Shaping a minibinder for a basic surface of ribonuclease P protein

A protein surface rich in lysine and arginine poses a chemical problem: a binder must accommodate flexible, well-hydrated charges while also covering the nonpolar groups between them. The target here, the protein component of ribonuclease P from Bacteroidota, offered such a surface. All structures and binding effects described below were inferred by computation, not observed in experiments.

Target sequence: MVSSPEEYRSPRVRLAFSRTHHLKRKQLIEPLFDRSDRSTQSVAFGSVRVLYRLVEESVPETTYQFGVAVGRSAGSAVKRNRVKRVIRETVRLNQHLIPRTEQLLTAMVLFRGRFHQLNATPHDVAACLEKVGEKLRGISH

The starting design was an acidic, helical minibinder of 79 residues: DEAEEFAEEYTDDEEDIEMAVFGLRLYQGIKEQFGFDAEEALELAQDIFEDVADDYFSGLSDYELSFFEDIFEDFAEEN

Backbone model:
Amino acid sequence: MVSSPEEYRSPRVRLAFSRTHHLKRKQLIEPLFDRSDRSTQSVAFGSVRVLYRLVEESVPETTYQFGVAVGRSAGSAVKRNRVKRVIRETVRLNQHLIPRTEQLLTAMVLFRGRFHQLNATPHDVAACLEKVGEKLRGISH
Amino acid sequence: DEAEEFAEEYTDDEEDIEMAVFGLRLYQGIKEQFGFDAEEALELAQDIFEDVADDYFSGLSDYELSFFEDIFEDFAEEN
């Protein structure tokens, strides 16, 4: 039986990170890593680094899109997928820390740690989200 | 540029070149701007690349993924 698109990306009910909030488009990801693009900002805490920028684009029903990257040093494919799920869950549960902006906020969450640091990872992500919010409100210190 | 010239040594397909350049530029940006060593930068670039390429091509086989990963690994060894 062929899985429906809904089963492949289970409908997110209360606990899920929606497709609307997932940064996957090449054209939005590529500028985050452009060596000459001074609009890209970076914050870090613990094992987490977040790259972000505001773009002149709108996406229905959201003002932000987040992607997640986890390198092989974090562990096996199963462990890396677990880390990605934890990070996405943390972003979803802390969406209130992301200020509303008129431009689309694009961000990549880069995990630099190993699997055993997973228990601290929600704190690291939330701390990074707080820092992003502070910088976007012009309160950067 | 350097990434485009490198990718063109592996393929003539315009979409393959575009995606190879994308992955090489991810590697360069991660390594040069954000304090990652080459191995970390390669690993993160490959993880981002796989997700984007799967969407871009509407599916990515293991053989196609391996083709791109070999390009990135070769580049990282030289850079």

The binder's second helix lay against the target's Lys26, Phe33 and Arg35, and the following loop reached the target's strands. Its third helix ran along target residues Ala69 to Ser73. Each design was made from, and compared with, the best so far, called the working design. Mutations always refer to the binder.

Asp55Ala, in the third helix, left predicted binding essentially unchanged. Neither side chain held a steady contact with the target, so this carboxylate appeared dispensable. The starting sequence remained the working design.

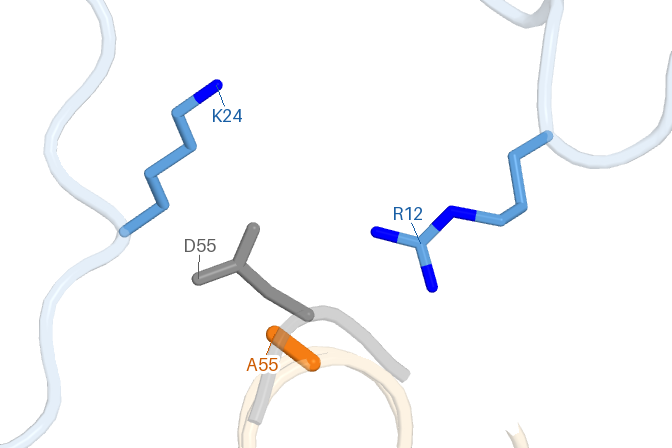
Asp55Ala with target Arg12 and Lys24, showing the old side chain in gray, the new one in orange and target residues in blue. Dashes in these pictures mark polar contacts in a single prediction; a bond that most other predictions lack is treated as absent in the text.

Glu40Asp, in the same helix, lowered predicted affinity. Glutamate had formed a salt bridge with target Arg112, whereas aspartate only grazed target Ser73. The charge was preserved, but the shorter side chain probably could not reach the arginine.

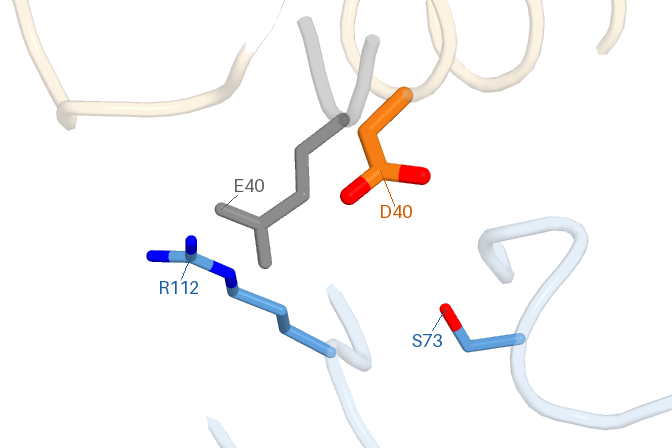
Glu40Asp with target Ser73 and Arg112.

Asp51Glu, further along that helix, was predicted to be harmless. Aspartate had only brushed the target's His22 and Lys24, while the longer glutamate hydrogen-bonded to the first and packed against the second. These contacts brought no clear benefit, and the mutation was not kept.

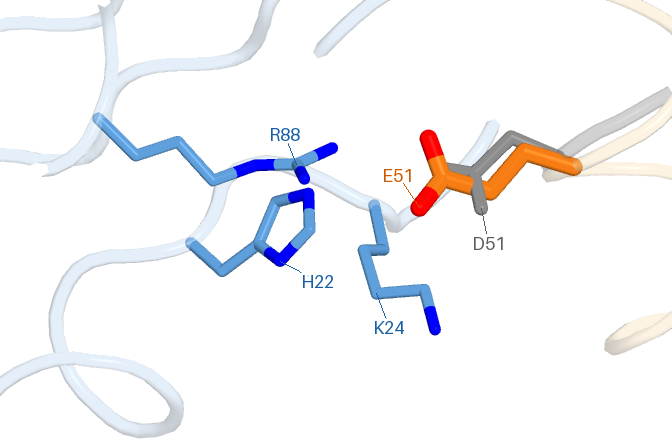
Asp51Glu with target His22, Lys24 and Arg88.

The Glu43Val design, also altered in the third helix, was predicted to bind more weakly. Valine still lay against target Gly71 and Arg72, but could not reproduce glutamate's salt bridge to Arg72 or its hydrogen bond to the Ser73 backbone. Binder Gln28 and Glu32 also lost contact with target Arg35. Packing alone seemed insufficient at position 43.

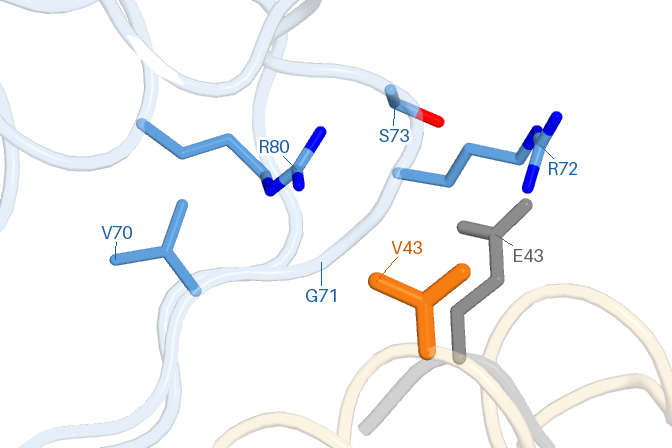
Glu43Val with target Val70, Gly71, Arg72, Ser73 and Arg80.

Phe22Met/Ile48Leu, spanning the second and third helices, reduced predicted binding. Phenylalanine had rested on the target's Lys26, Ile29 and Glu30, and isoleucine on its Phe33, Ala69 and Met108. The binder adopted a different pose in which neither replacement made steady contact. Both were still hydrophobic, suggesting that shape mattered, although their separate effects were unknown.

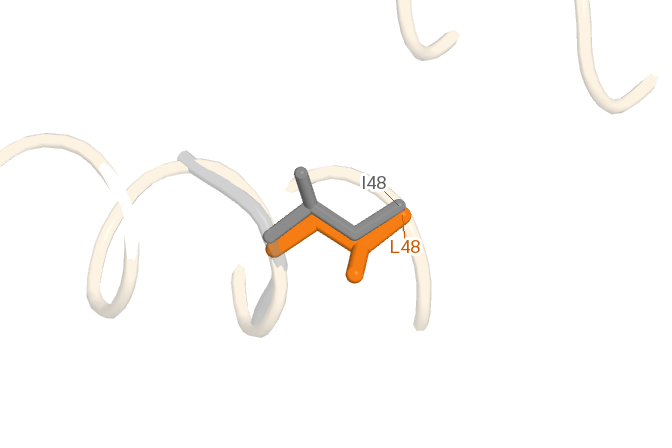
Ile48Leu, with the old binder overlaid on the new pose and no target residue near enough to draw.

Gln33Tyr, in the second helix, made little difference to predicted affinity. Tyrosine kept the packing against target Arg35 but lost glutamine's hydrogen bond to the backbone of target Phe33. The position evidently tolerated a ring without profiting from it, and glutamine was retained.

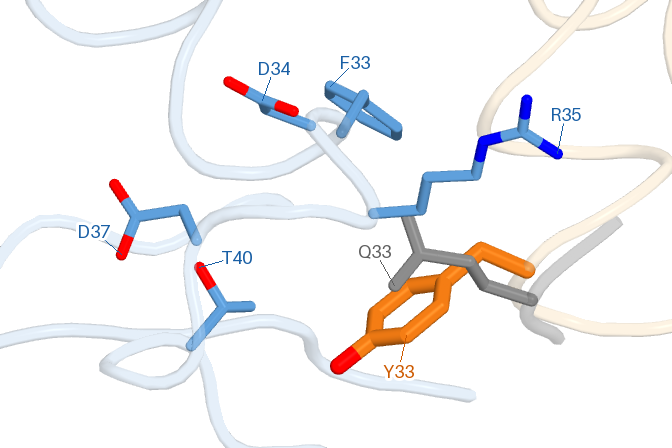
Gln33Tyr with target Phe33, Asp34, Arg35, Asp37 and Thr40.

Phe22Tyr was expected to reduce affinity. The ring still met target Lys26 and Glu30 but no longer packed against Ile29, and binder Met19 lost its contact with Lys26. The added hydroxyl may have prevented the ring from settling against this partly nonpolar patch.

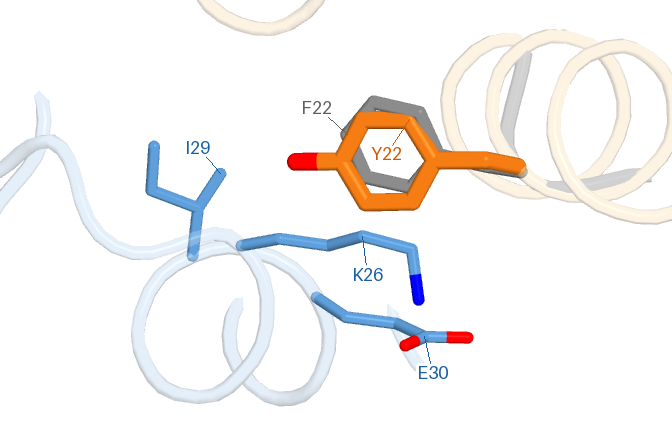
Phe22Tyr, with the old binder overlaid on the new pose, beside target Lys26, Ile29 and Glu30.

With Glu39Lys, early in the third helix, predicted affinity was higher. Glutamate had made no steady contact, lysine only grazed target Ser73, and binder Gln33 lost its hydrogen bond to the target backbone, so the contacts did not explain the gain. One possibility was relief of repulsion within the very acidic binder. This became the working design.

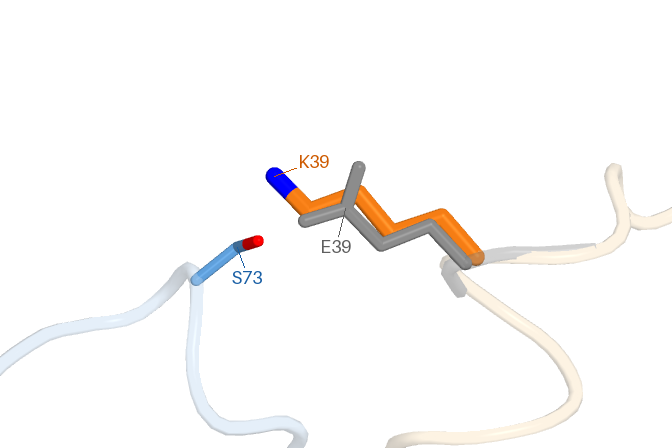
Glu39Lys with target Ser73.

Glu43Gln was predicted to be harmful. In the working design, glutamate hydrogen-bonded to the backbone of target Arg72 and Ser73 and to the serine side chain. Glutamine, though similar in size, kept only the packing against Gly71 and Arg72. Together with the valine result, this suggested that the site needed a charged hydrogen-bond acceptor.

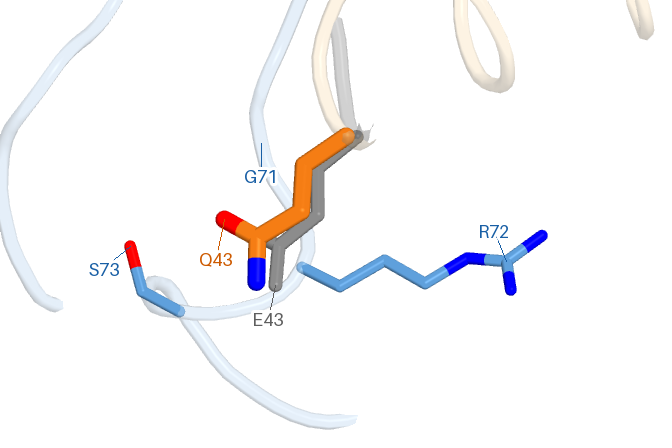
Glu43Gln with target Gly71, Arg72 and Ser73.

For Met19Asp/Phe22Lys, both in the second helix, predicted affinity was far lower. The original residues had both packed against target Lys26, with phenylalanine also covering Ile29 and Glu30. Neither charged replacement held a steady contact, and the pose changed. Loss of this nonpolar cover was a likely cause, though it could not be assigned to either mutation alone.

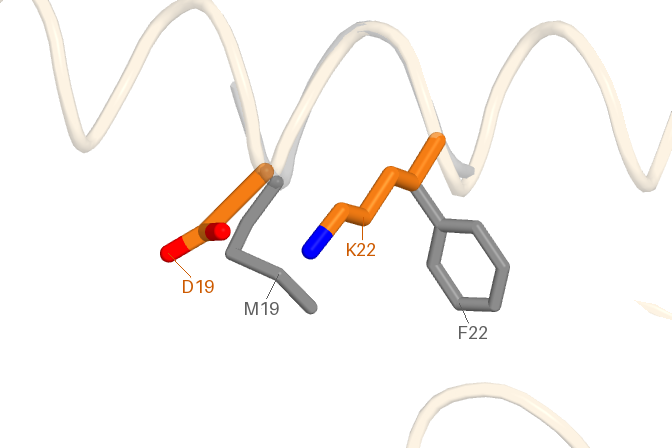
Met19Asp/Phe22Lys, with the old binder overlaid on the new pose and no target residue near enough to draw.

Gln33Lys/Phe34Tyr, at the end of the second helix, improved predicted binding. Glutamine had by then only skimmed the target, whereas lysine hydrogen-bonded to the backbone of target Asp34 and Asp37. Tyrosine preserved phenylalanine's packing on target Ser42 and Leu51 and its backbone hydrogen bond to Arg49. It also exchanged contact with target Thr40 for Phe33 and added a hydrogen bond to the Leu32 backbone.

Both new side chains can donate to backbone carbonyls, which plausibly explained the gain, but neither was tested alone. The pair joined Lys39 in the working design.

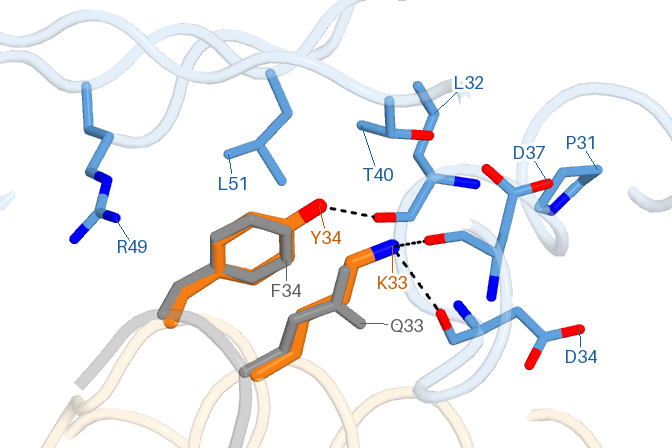
Gln33Lys/Phe34Tyr with target Pro31, Leu32, Asp34, Asp37, Thr40, Arg49 and Leu51.

Predicted binding was unchanged by the neighboring mutation Glu32Asp, which was not kept. Both acids packed against target Arg35 and formed a salt bridge with it. Unlike position 40, this position seemed close enough to its arginine for either length to serve.

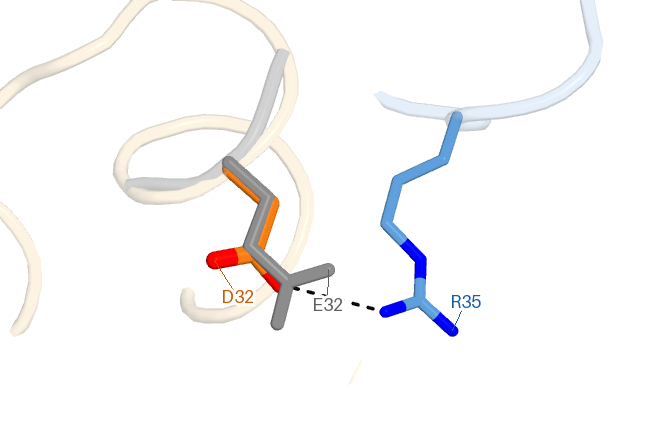
Glu32Asp with target Arg35.

Glu15Ile/Ala38Lys, in the second and third helices, was predicted to be neutral. Neither position made steady contact before or after mutation. Making the binder less acidic was therefore not sufficient in itself, and the working design stood.

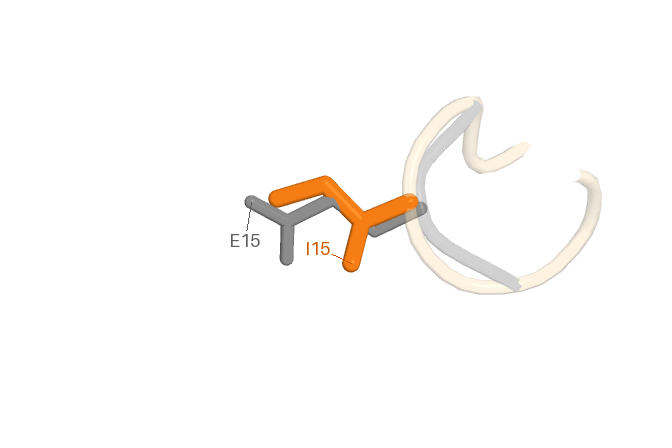
Glu15Ile, with no target residue near enough to draw.

The second-helix pair Gln28Leu/Ile30Leu left predicted affinity about the same. Position 28 lost its contact with target Arg35, while leucine at position 30 packed against target Phe33 as isoleucine had. Either aliphatic isomer appeared able to cover that ring, and the pair was not adopted.

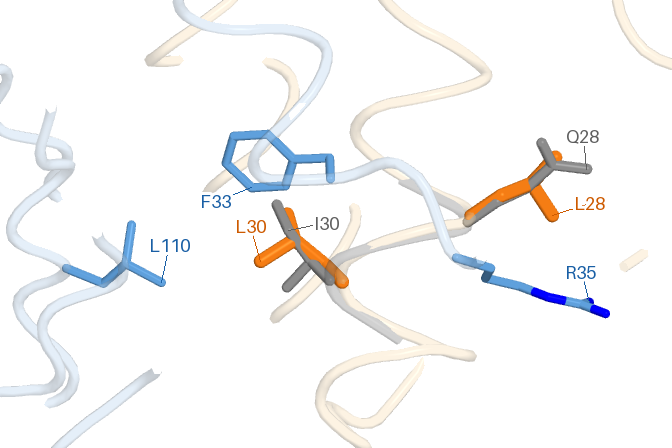
Gln28Leu/Ile30Leu with target Phe33, Arg35 and Leu110.

Gln28Leu/Glu50Asp likewise produced no clear change in predicted binding and was set aside. Here leucine did maintain the packing on target Arg35. In the third helix, Glu50 had lacked a steady partner, and aspartate only brushed target Arg72. Similar outcomes with and without the Arg35 contact suggested that position 28 contributed little.

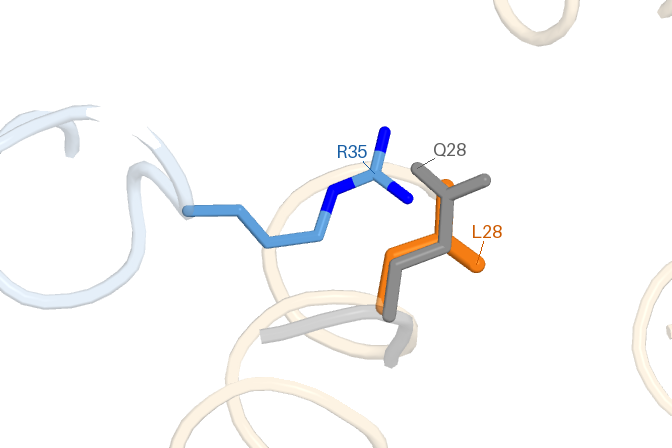
Gln28Leu with target Arg35.

The loop mutation Phe36Leu gave a design predicted to bind more weakly. Phenylalanine had spanned the target's Arg49, Leu110 and Arg112, but leucine reached only Arg112. A broad aromatic face can lie against both arginine and aliphatic side chains, and the smaller leucine probably left part of this surface uncovered.

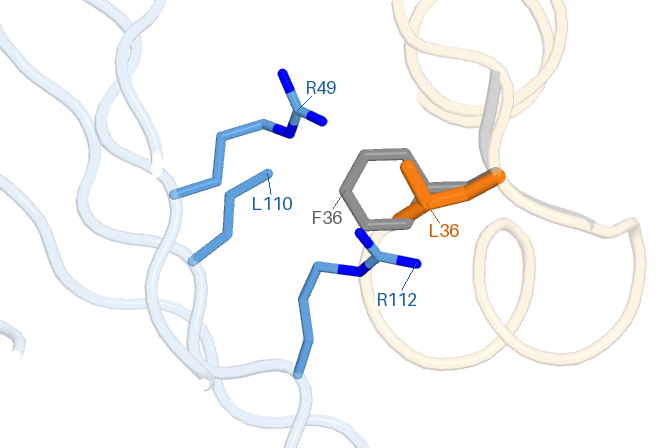
Phe36Leu with target Arg49, Leu110 and Arg112.

Predicted affinity was lower with Gly29Glu/Gln46Thr, in the second and third helices. Glutamate packed against target Phe33 and Arg35, which glycine had scarcely touched, while threonine lost glutamine's faint contact with target Arg72. Binder Lys33 gave up both hydrogen bonds to the target backbone, and Gln28 left Arg35. Crowding at position 29 may have displaced these neighbors, although an effect of threonine could not be excluded.

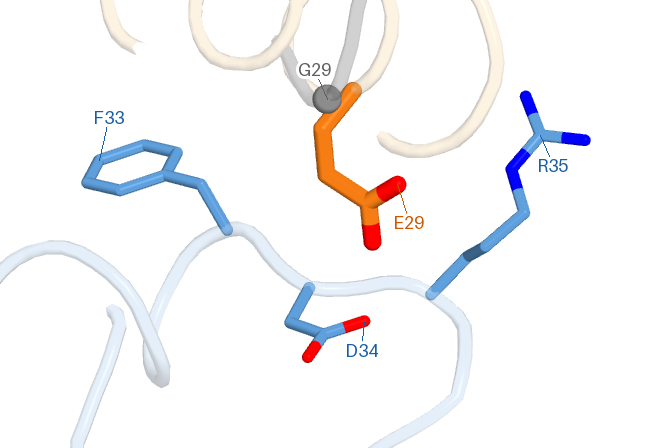
Gly29Glu with target Phe33, Asp34 and Arg35.

Asp37Ser, in the binder's loop, was predicted to be harmless. Neither residue engaged the target steadily, consistent with a position tolerant of small polar side chains. Aspartate was retained.

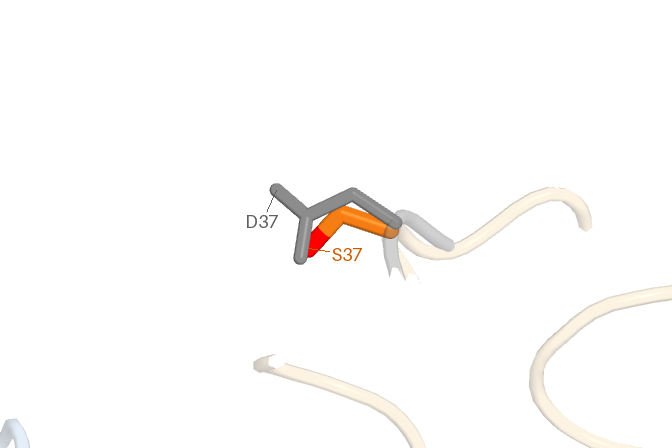
Asp37Ser, with no target residue near enough to draw.

Asp51Glu, now made in the working design containing Lys33, Tyr34 and Lys39, again left predicted binding essentially unchanged. Aspartate had no steady contact, whereas glutamate packed against target Lys24 and formed a salt bridge with it. At the edge of the interface, such a pair may barely repay the cost of displacing water, and the mutation was not kept.

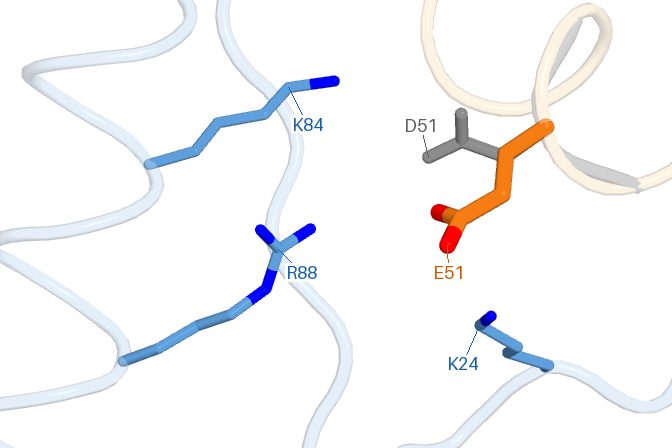
Asp51Glu with target Lys24, Lys84 and Arg88.

The best design overall thus carried Gln33Lys/Phe34Tyr/Glu39Lys. Its interface was modelled with confidence, and it was predicted to bind far more tightly than the starting design.

Final sequence: DEAEEFAEEYTDDEEDIEMAVFGLRLYQGIKEKYGFDAKEALELAQDIFEDVADDYFSGLSDYELSFFEDIFEDFAEEN

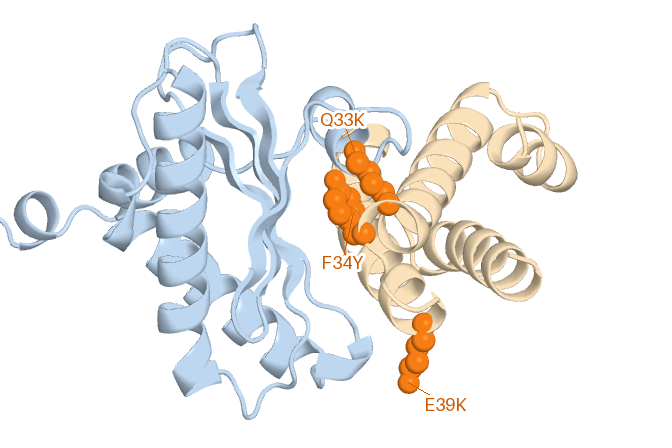
The final complex, with the target in pale blue, the binder in pale orange and side chains that differ from the start as orange spheres.

The predictions favored a binder with well-fitted nonpolar contacts: phenylalanine at position 22 against target Lys26, Ile29 and Glu30, and at position 36 across target Arg49, Leu110 and Arg112. Binder Leu26, Ile48 and either isoleucine or leucine at position 30 covered target Phe33. Among polar residues, they favored glutamate at 40 to reach target Arg112, glutamate at 43 for target Arg72 and Ser73, and Lys33 with Tyr34 to hydrogen-bond to the target backbone. Lysine was preferred at 39 for reasons that remained unclear. Either acid at 32 paired with target Arg35, while binder Asp47 bridged to target Lys84 but was never varied.

The predictions argued against shortening Glu40, neutralizing Glu43, shrinking Phe36, or giving Phe22 a hydroxyl, and, from paired mutations only, against charges at 19 and 22 or bulk at 29. Extra peripheral contacts offered little predicted benefit compared with preserving the aromatic packing and the hydrogen bonds to the target backbone.